A small binder has two kinds of surface to satisfy here. One is a greasy stretch of helix, which rewards oily side chains that fit closely. The other is the exposed edge of a strand, which can pair with a strand from the binder, backbone to backbone. Acidic residues are scattered around both, so charge matters too. The target is a Roadblock/LAMTOR2 domain-containing protein from Capnocytophaga. Nothing here was measured in a laboratory: the structures and the binding effects are all computer predictions.

Target sequence: MILDELKKYADQMGSQLSGILSVSFIGTENGQILYNQSFSGLDYSATAKFEAEIVKNALQEIKYIDNINEDSLREITISNEEQIHLIYVSKDFDYLIHLITDATKVNYGVLSVIHKQCYSAMTQVVTFNTLQTELYTKVTSEAPKKESHFRKLFFS

Starting binder sequence: DDDDEDEELLKALLKLAKRLAKKGAKSLSVKMINDDDNTAYLTFDFNGDGVKVVYEGVKKSSLFSLFFRILKKIKKYFKKFKFVIN

Structure prediction before any mutation:
């Protein structure tokens, strides 16, 4: 269920924009790749983990700063001559969205619009705080339920 | 005169900038939004062992005051630097 929504985000970004090379979702707790998709045939997962880990460690404490609200969308851009890497920080700092793009092909104004649309749609389906509370309430039921990948992660 | 929370943010940003400059990045840009929905961009443009730090945003906001605090600490991370307000 949640992996389907991550894949949907990646598919929409790759289909609506030329020049997307990689999309990765990386959890902030363990730096693990939650989902990764390459549009170039090359494996960018090592690069995505490395950059996300550096950014995660540097920005982990932003969510505790009283003068900067917790709902701030933070966007980090790292560029060189051939590629622009974009890192979006999720609202609750639960994960990062890491994009690798071809700097000569992507329209970044259009990317910003498409990203906001796809991210908004994805977050309407997934509410991590609500799911965490419901998982605790239902785990004591008499029959184990294999309903989502999310519940197995918290109790296995 | 130091706020520990603001100090940690400045430290994190400057460490990130230094590490990326060493890795050969050309620029680092960070988007920030405060409680009043003011948006600012803080951009580090790397050139050799130097950096140009550019602020873009409302000049009478908490985000702009953060930019001035970077002026005081950037020497610890870069030997050459220049500041620009757009």
């Amino acid at each position: 269920m949640i992996l389907d929504e991550l894949k949907k985000y990646a598919d929409q970004m790759g289909s609506q924009l030329s020049g997307i090379l990689s999309v990765s979702f990386i959890g902030t707790e363990n730096g693990q790749i939650l989902y990764n998709q390459s549009f170039s045939g090359l494996d960018y997962s090592a690069t995505a983990k490395f950059e996300a880990e550096i950014v995660k460690n540097a920005l982990q404490e932003i969510k505790y700063i009283d003068n900067i609200n917790e709902d701030s969308l933070r966007e980090i851009t790292i560029s060189n001559e051939e590629q622009i890497h974009l890192i979006y920080v999720s609202k609750d700092f639960d994960y990062l969205i890491h994009l690798i793009t071809d700097a000569t092909k992507v329209n970044y104004g259009v990317l910003s619009v498409i990203h906001k649309q796809c991210y908004s749609a994805m977050t309407q389906v997934v509410t991590f705080n609500t799911l965490q509370t419901e998982l605790y309430t239902k785990v004591t039921s008499e029959a184990p339920k294999k309903e989502s990948h999310f519940r197995k992660l918290f109790f296995s | 005169d130091d706020d520990d929370e603001d100090e940690e943010l400045l430290k994190a940003l400057l460490k990130l900038a230094k590490r990326l400059a060493k890795k050969g990045a050309k620029s680092l840009s960070v988007k920030m939004i405060n409680d009043d929905d003011n948006t600012a961009y803080l951009t580090f443009d790397f050139n050799g062992d130097g950096v140009k730090v550019v602020y873009e945003g409302v000049k009478k906001s908490s985000l702009f005051s953060l930019f001035f605090r970077i002026l005081k600490k950037i020497k610890k991370y870069f030997k050459k630097f220049k500041f620009v307000i757009n």

On the target, F50, I54, V55, A58 and I62 form the greasy helical face, and R74 to S79 form the strand. Acidic E61, D66, E75 and E81 lie nearby. In the starting model, binder helix 1 sets L9, L16 and L20 against the greasy face, while binder strand 1, from K26 to I33, pairs with the target strand. Each trial below changes the best design so far.

**Trial 1: L28E**

The change is L28E, in binder strand 1. L28 sits only loosely against target I76, T77 and I78. Computed binding goes down, and the starting design stays the best so far. The variant's predicted complex is too uncertain to read new contacts from. A likely reason is that glutamate brings a negative charge to a mostly greasy neighborhood.

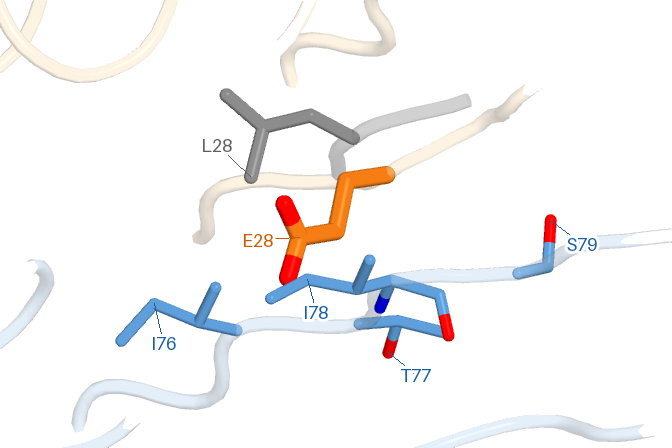
L28E beside target residues I76, T77, I78 and S79, with the old side chain gray, the new one orange and the target blue. Throughout, dashed lines are the polar contacts of just the one model drawn; the text goes by what most predictions agree on, which may be fewer bonds.

**Trial 2: E5Q**

The change is E5Q, near the start of binder helix 1, where E5 lies close to target D66, negative beside negative. Computed binding hardly moves, so the change is not carried forward. Q5 rests against I65 and D66 and hydrogen-bonds to D66. Glutamine has no charge to clash with D66, but that relief seems to add little overall.

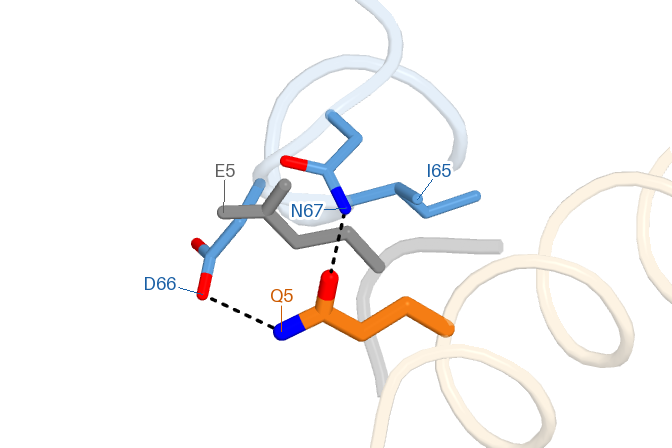
E5Q near target residues I65, D66 and N67.

**Trial 3: L16V and S29G**

Two changes come together: L16V in helix 1 and S29G in strand 1. L16 packs against target I54, and S29 shares a backbone hydrogen bond with T77. Computed binding goes down, and the best design so far is kept. No trustworthy new contacts can be read from the model. Valine is smaller than leucine and may fill the greasy site less well, but glycine could equally be at fault.

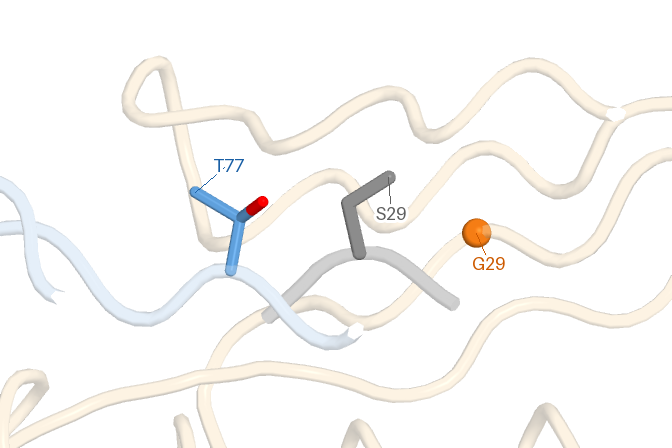
S29G, from the paired change, beside target T77.

**Trial 4: L20M and A25K**

This trial joins L20M in helix 1 with A25K in the loop that follows. L20 packs against target I78, while A25 only grazes I78 and S79. Again computed binding drops, and neither change is kept. The new complex is poorly defined, so its contacts cannot be compared. Lysine may bring an unwelcome charge next to I78, though the pair leaves the two effects tangled.

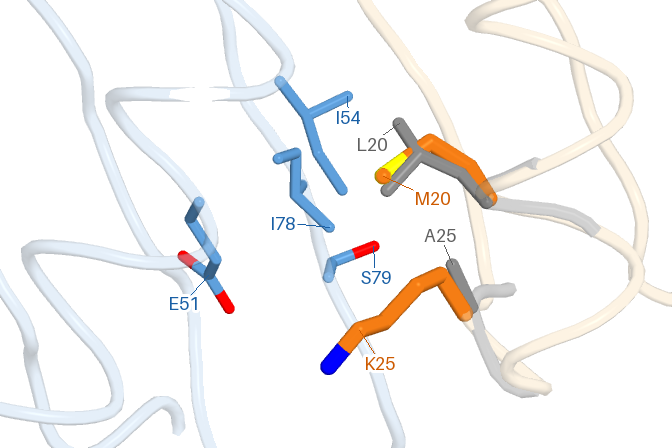
L20M and A25K near target residues E51, I54, I78 and S79.

**Trial 5: K23R**

The change is K23R, at the end of helix 1, where K23 makes no lasting contact with the target. Computed binding goes up, and K23R joins the best design so far. R23 now lies against F50, F150, R151 and L153, and its backbone pairs with that of L153. Both side chains are positive, so the gain probably owes more to arginine's larger contact surface than to charge.

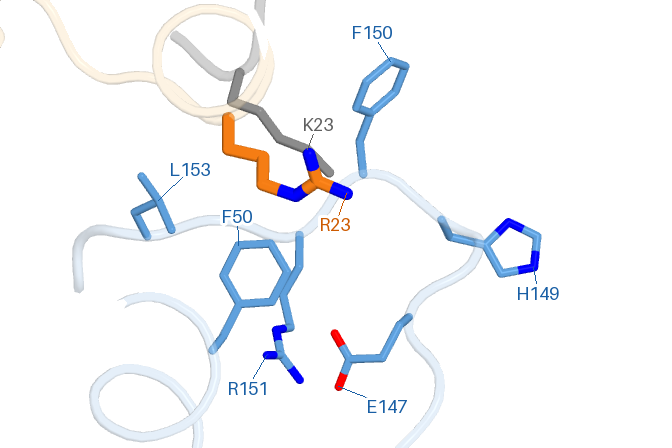
K23R among target residues F50, E147, H149, F150, R151 and L153.

**Trial 6: L9V and G24S**

L9V in helix 1 is combined with G24S in the loop after it. L9 packs on target I62 and I65; G24 lightly touches N80 and F154. Computed binding falls, and both changes are dropped. The binder shifts, V9 now meets Q60 and E61, and S24 only brushes N80. R23 loses L153, and K31 loses its salt bridge with E75. Trading greasy neighbors for polar ones suits valine poorly, but G24S may also contribute.

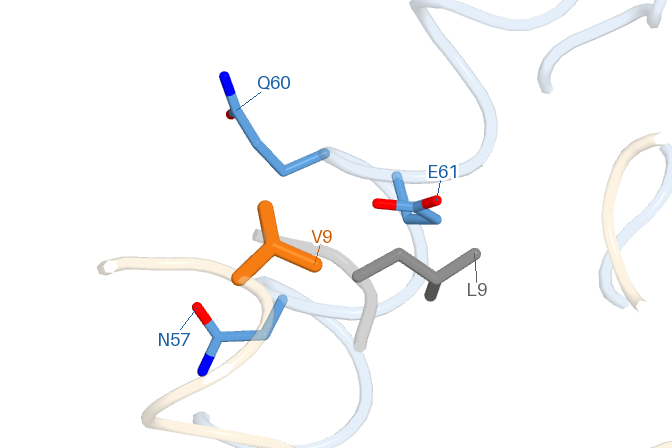
L9V near target residues N57, Q60 and E61.

**Trial 7: K22L**

The change is K22L, near the end of helix 1, where K22 makes only slight contact with target F150. Computed binding goes down sharply, so K22 stays. L22 finds no steady partner on the target, and the shifted binder again loses the R23 contact with L153 and the K31 salt bridge with E75. Leucine gives up a positive charge without gaining a greasy contact, which may be part of the cost.

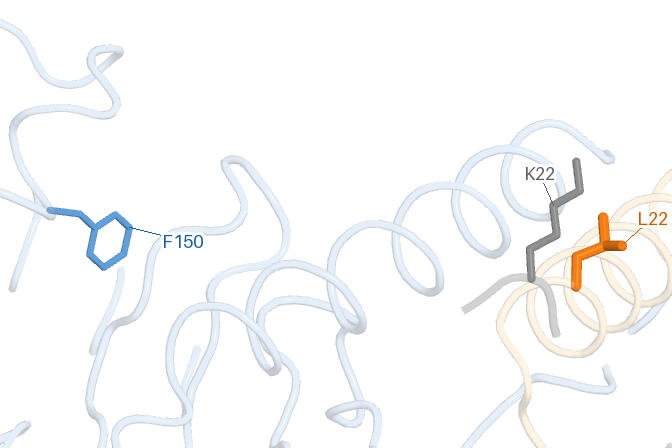
K22L near target F150.

**Trial 8: L28F and M32E**

Both changes are in strand 1: L28F and M32E. L28 has loose contact with target I76, T77 and I78, while M32 packs on S72 and L73. Computed binding drops a long way, and neither change is carried forward. The predicted complex is too unsure to give new contacts. Placing a charge beside greasy L73 is a plausible problem, but L28F cannot be cleared of blame.

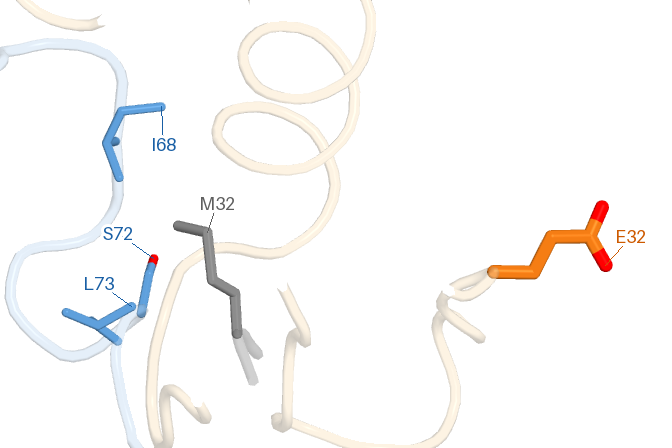
M32E, from the paired change, near target residues I68, S72 and L73.

**Trial 9: E5D**

The change is E5D, at the position seen in trial 2. E5 now packs on target I65 and D66, hydrogen-bonds to N67, and still has its like charge near D66. Computed binding rises, and E5D is carried forward. D5 itself only skims Y64 and I65. Elsewhere, K31 and I33 gain backbone hydrogen bonds with L73 and N69. Aspartate keeps the charge on a shorter side chain, which may ease crowding near D66, but the direct contacts do not fully explain the gain.

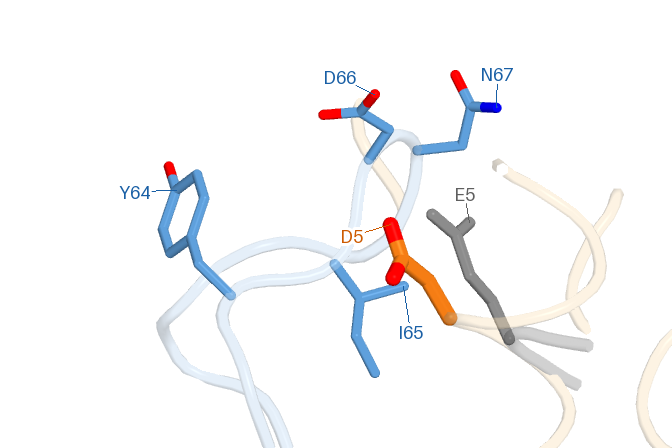
E5D near target residues Y64, I65, D66 and N67.

**Trial 10: D1S**

The change is D1S, at the very start of the binder, where D1 has no lasting contact with the target. Computed binding improves, and D1S is kept. S1 lightly touches D66 and N67, and K26 again packs on E81. Removing a negative charge near acidic D66 probably helps.

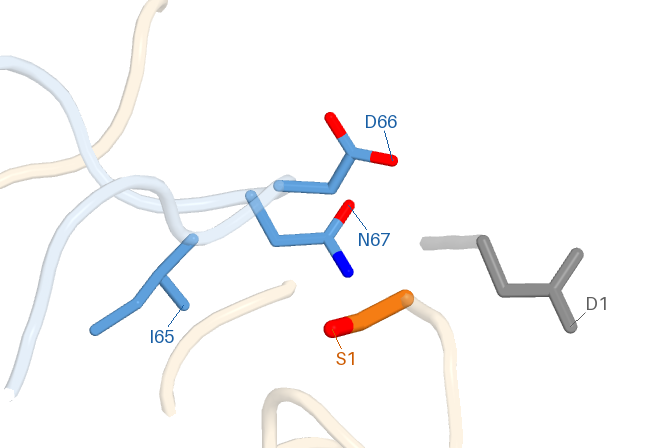
D1S near target residues I65, D66 and N67.

**Trial 11: R23K and I33V**

R23K is paired with I33V in strand 1. R23 packs on target F50 and F155. I33 packs on N69 and D71, and its backbone hydrogen-bonds with N69 and S72. Computed binding falls steeply, and both changes are set aside. K23 keeps only F50, while V33 keeps the S72 bond and packs on R74 but loses N69. Both new side chains are smaller, which may weaken packing; their shares cannot be separated.

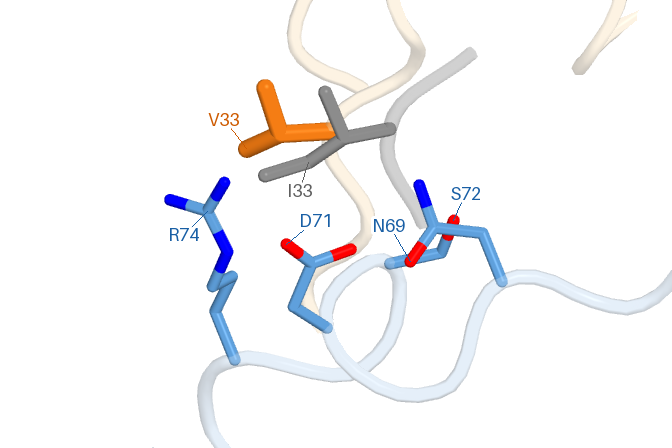
I33V, from the paired change, near target residues N69, D71, S72 and R74.

**Trial 12: G50I**

The change is G50I, in binder strand 3, away from the target. G50 touches nothing there. Computed binding goes down by a large margin, and G50 stays. I50 makes no target contact either, though N34 loses a backbone hydrogen bond to N69. The contacts explain little; a bulky side chain in place of glycine may disturb the binder itself.

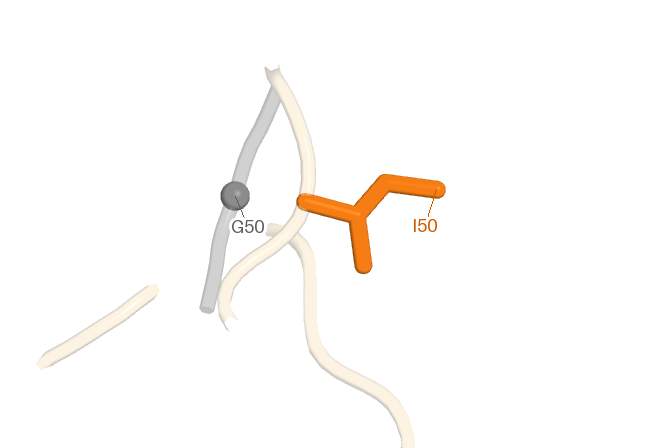
G50I, with no target residue close enough to be drawn.

**Trial 13: L20Y**

The change is L20Y, in the middle of the greasy face, where L20 packs on target I54 and I78. Computed binding declines heavily, and L20 is retained. Y20 hydrogen-bonds to E51 and still packs on I78, but it loses I54. L16 also loses V55 and A58, and V30 loses I76. One polar contact probably does not repay the lost greasy packing.

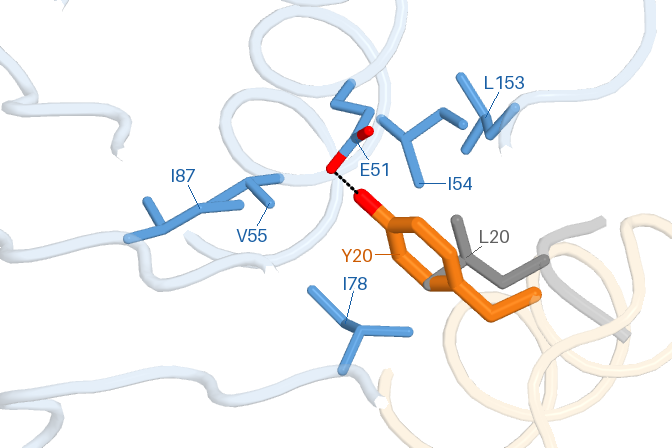
L20Y among target residues E51, I54, V55, I78, I87 and L153.

**Trial 14: R23Y and D35P**

R23Y is combined with D35P in the loop after strand 1. R23 packs on target F50 and F155, while D35 just reaches N69. Computed binding goes up, and both changes join the best design so far. Y23 packs on F50 and L153, and P35 on N69, D71 and S72. The binder shifts, and A25 gains F154. An aromatic ring suits greasy F50 and L153, and losing a negative charge near D71 may help, but this trial cannot divide the credit.

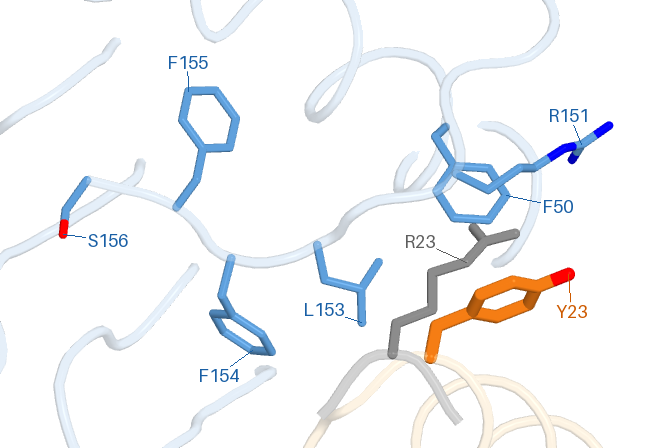
R23Y, from the paired change, near target residues F50, R151, L153, F154, F155 and S156.

**Trial 15: S29I**

The change is S29I, in the middle of strand 1, where S29 shares a backbone hydrogen bond with target T77. Computed binding plunges, and S29 remains. I29 keeps that bond, yet A25 loses F154 and M32 loses L73. The larger, greasy side chain gains no packing of its own on the target and may disturb its surroundings.

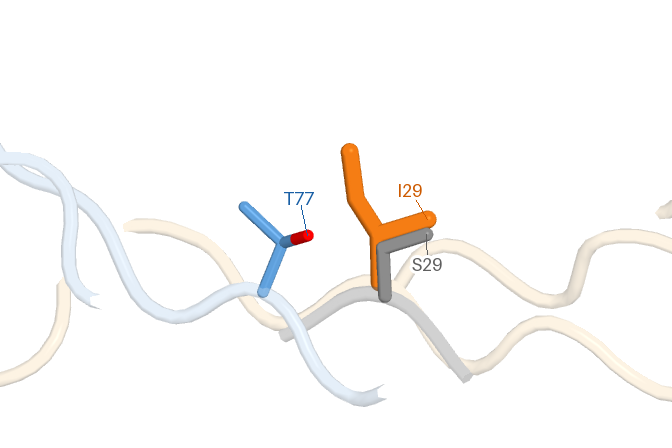
S29I beside target T77.

**Trial 16: Y23R**

The change is Y23R, which undoes one half of trial 14 and leaves P35 in place. Y23 packs on target F50 and L153. Computed binding slips back down, so Y23 stays. R23 keeps F50 but loses L153, and M32 loses L73. With P35 present, then, the aromatic ring is predicted to serve better than arginine, probably because it suits this greasy pocket.

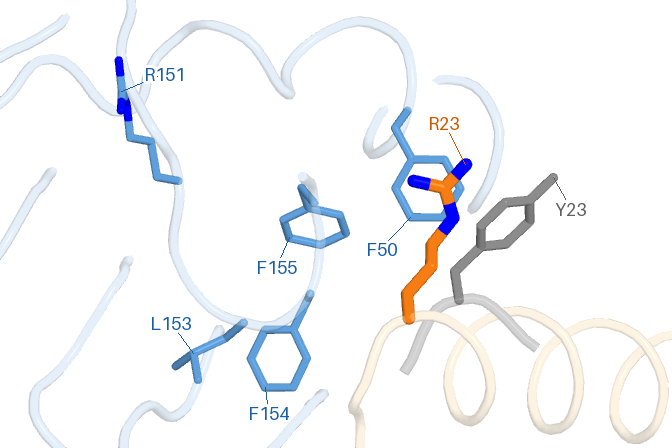
Y23R near target residues F50, R151, L153, F154 and F155.

**Trial 17: L16I**

The change is L16I, in helix 1, where L16 packs on target I54, V55 and A58. Computed binding decreases, and L16 is kept. I16 holds I54 and A58 but loses V55. The two side chains are equally greasy, so the difference probably lies in shape.

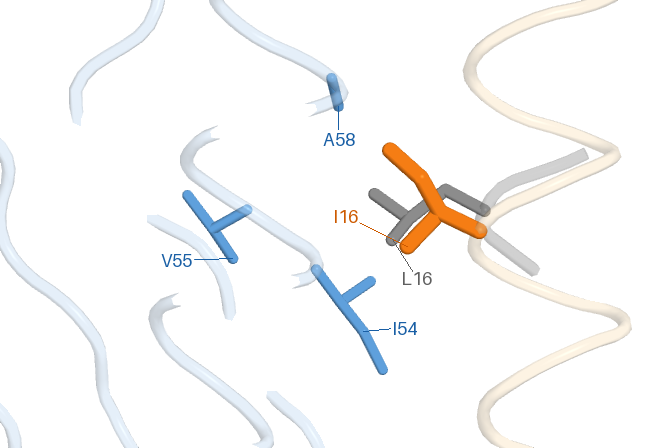
L16I near target residues I54, V55 and A58.

**What this target wants from a binder**

The overall best is the design reached in trial 14, carrying D1S, E5D, K23Y and D35P. Its computed binding is far above that of the starting design.

Final binder sequence: SDDDDDEELLKALLKLAKRLAKYGAKSLSVKMINPDDNTAYLTFDFNGDGVKVVYEGVKKSSLFSLFFRILKKIKKYFKKFKFVIN

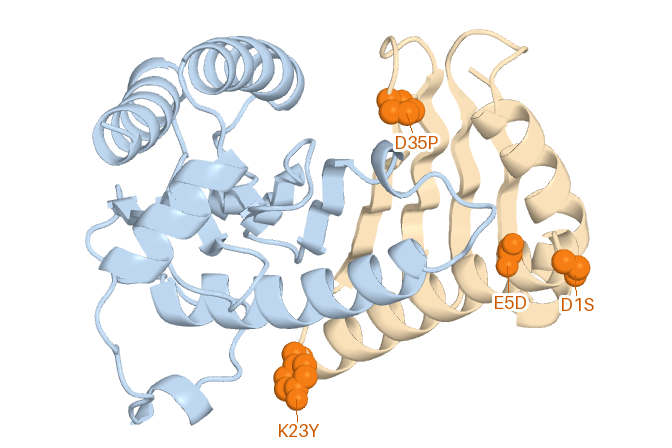
The whole final complex, with the target pale blue, the binder pale orange and the side chains that differ from the start shown as orange spheres.

The predictions favor a greasy ridge along binder helix 1. L9, L16 and L20 cover target I54, V55, A58, I62, I68 and I78, and leucine is the best choice tried at each. The evidence is firmest at 16 and 20, where L16I and L20Y each fail to help alone; L9V was tried only alongside G24S. At position 23, by F50 and L153, an aromatic side chain is favored over arginine, and arginine over lysine.

Strand 1 needs to keep its backbone pairing with the target strand. Serine is favored at 29 over bulky isoleucine, and a charge at 28 is best avoided. M32 covers L73, and glutamate looks risky there, though it was tested only with L28F. K31 and K15 form salt bridges with E75 and E61, sensible partners for lysine that no trial tests directly.

Near acidic D66, small changes count: serine is favored over aspartate at position 1, and aspartate over glutamate at 5. P35 sits well against N69, D71 and S72, but its own share of the gain is unproven. Finally, positions with little or no target contact still matter: the predictions favor keeping K22 and G50.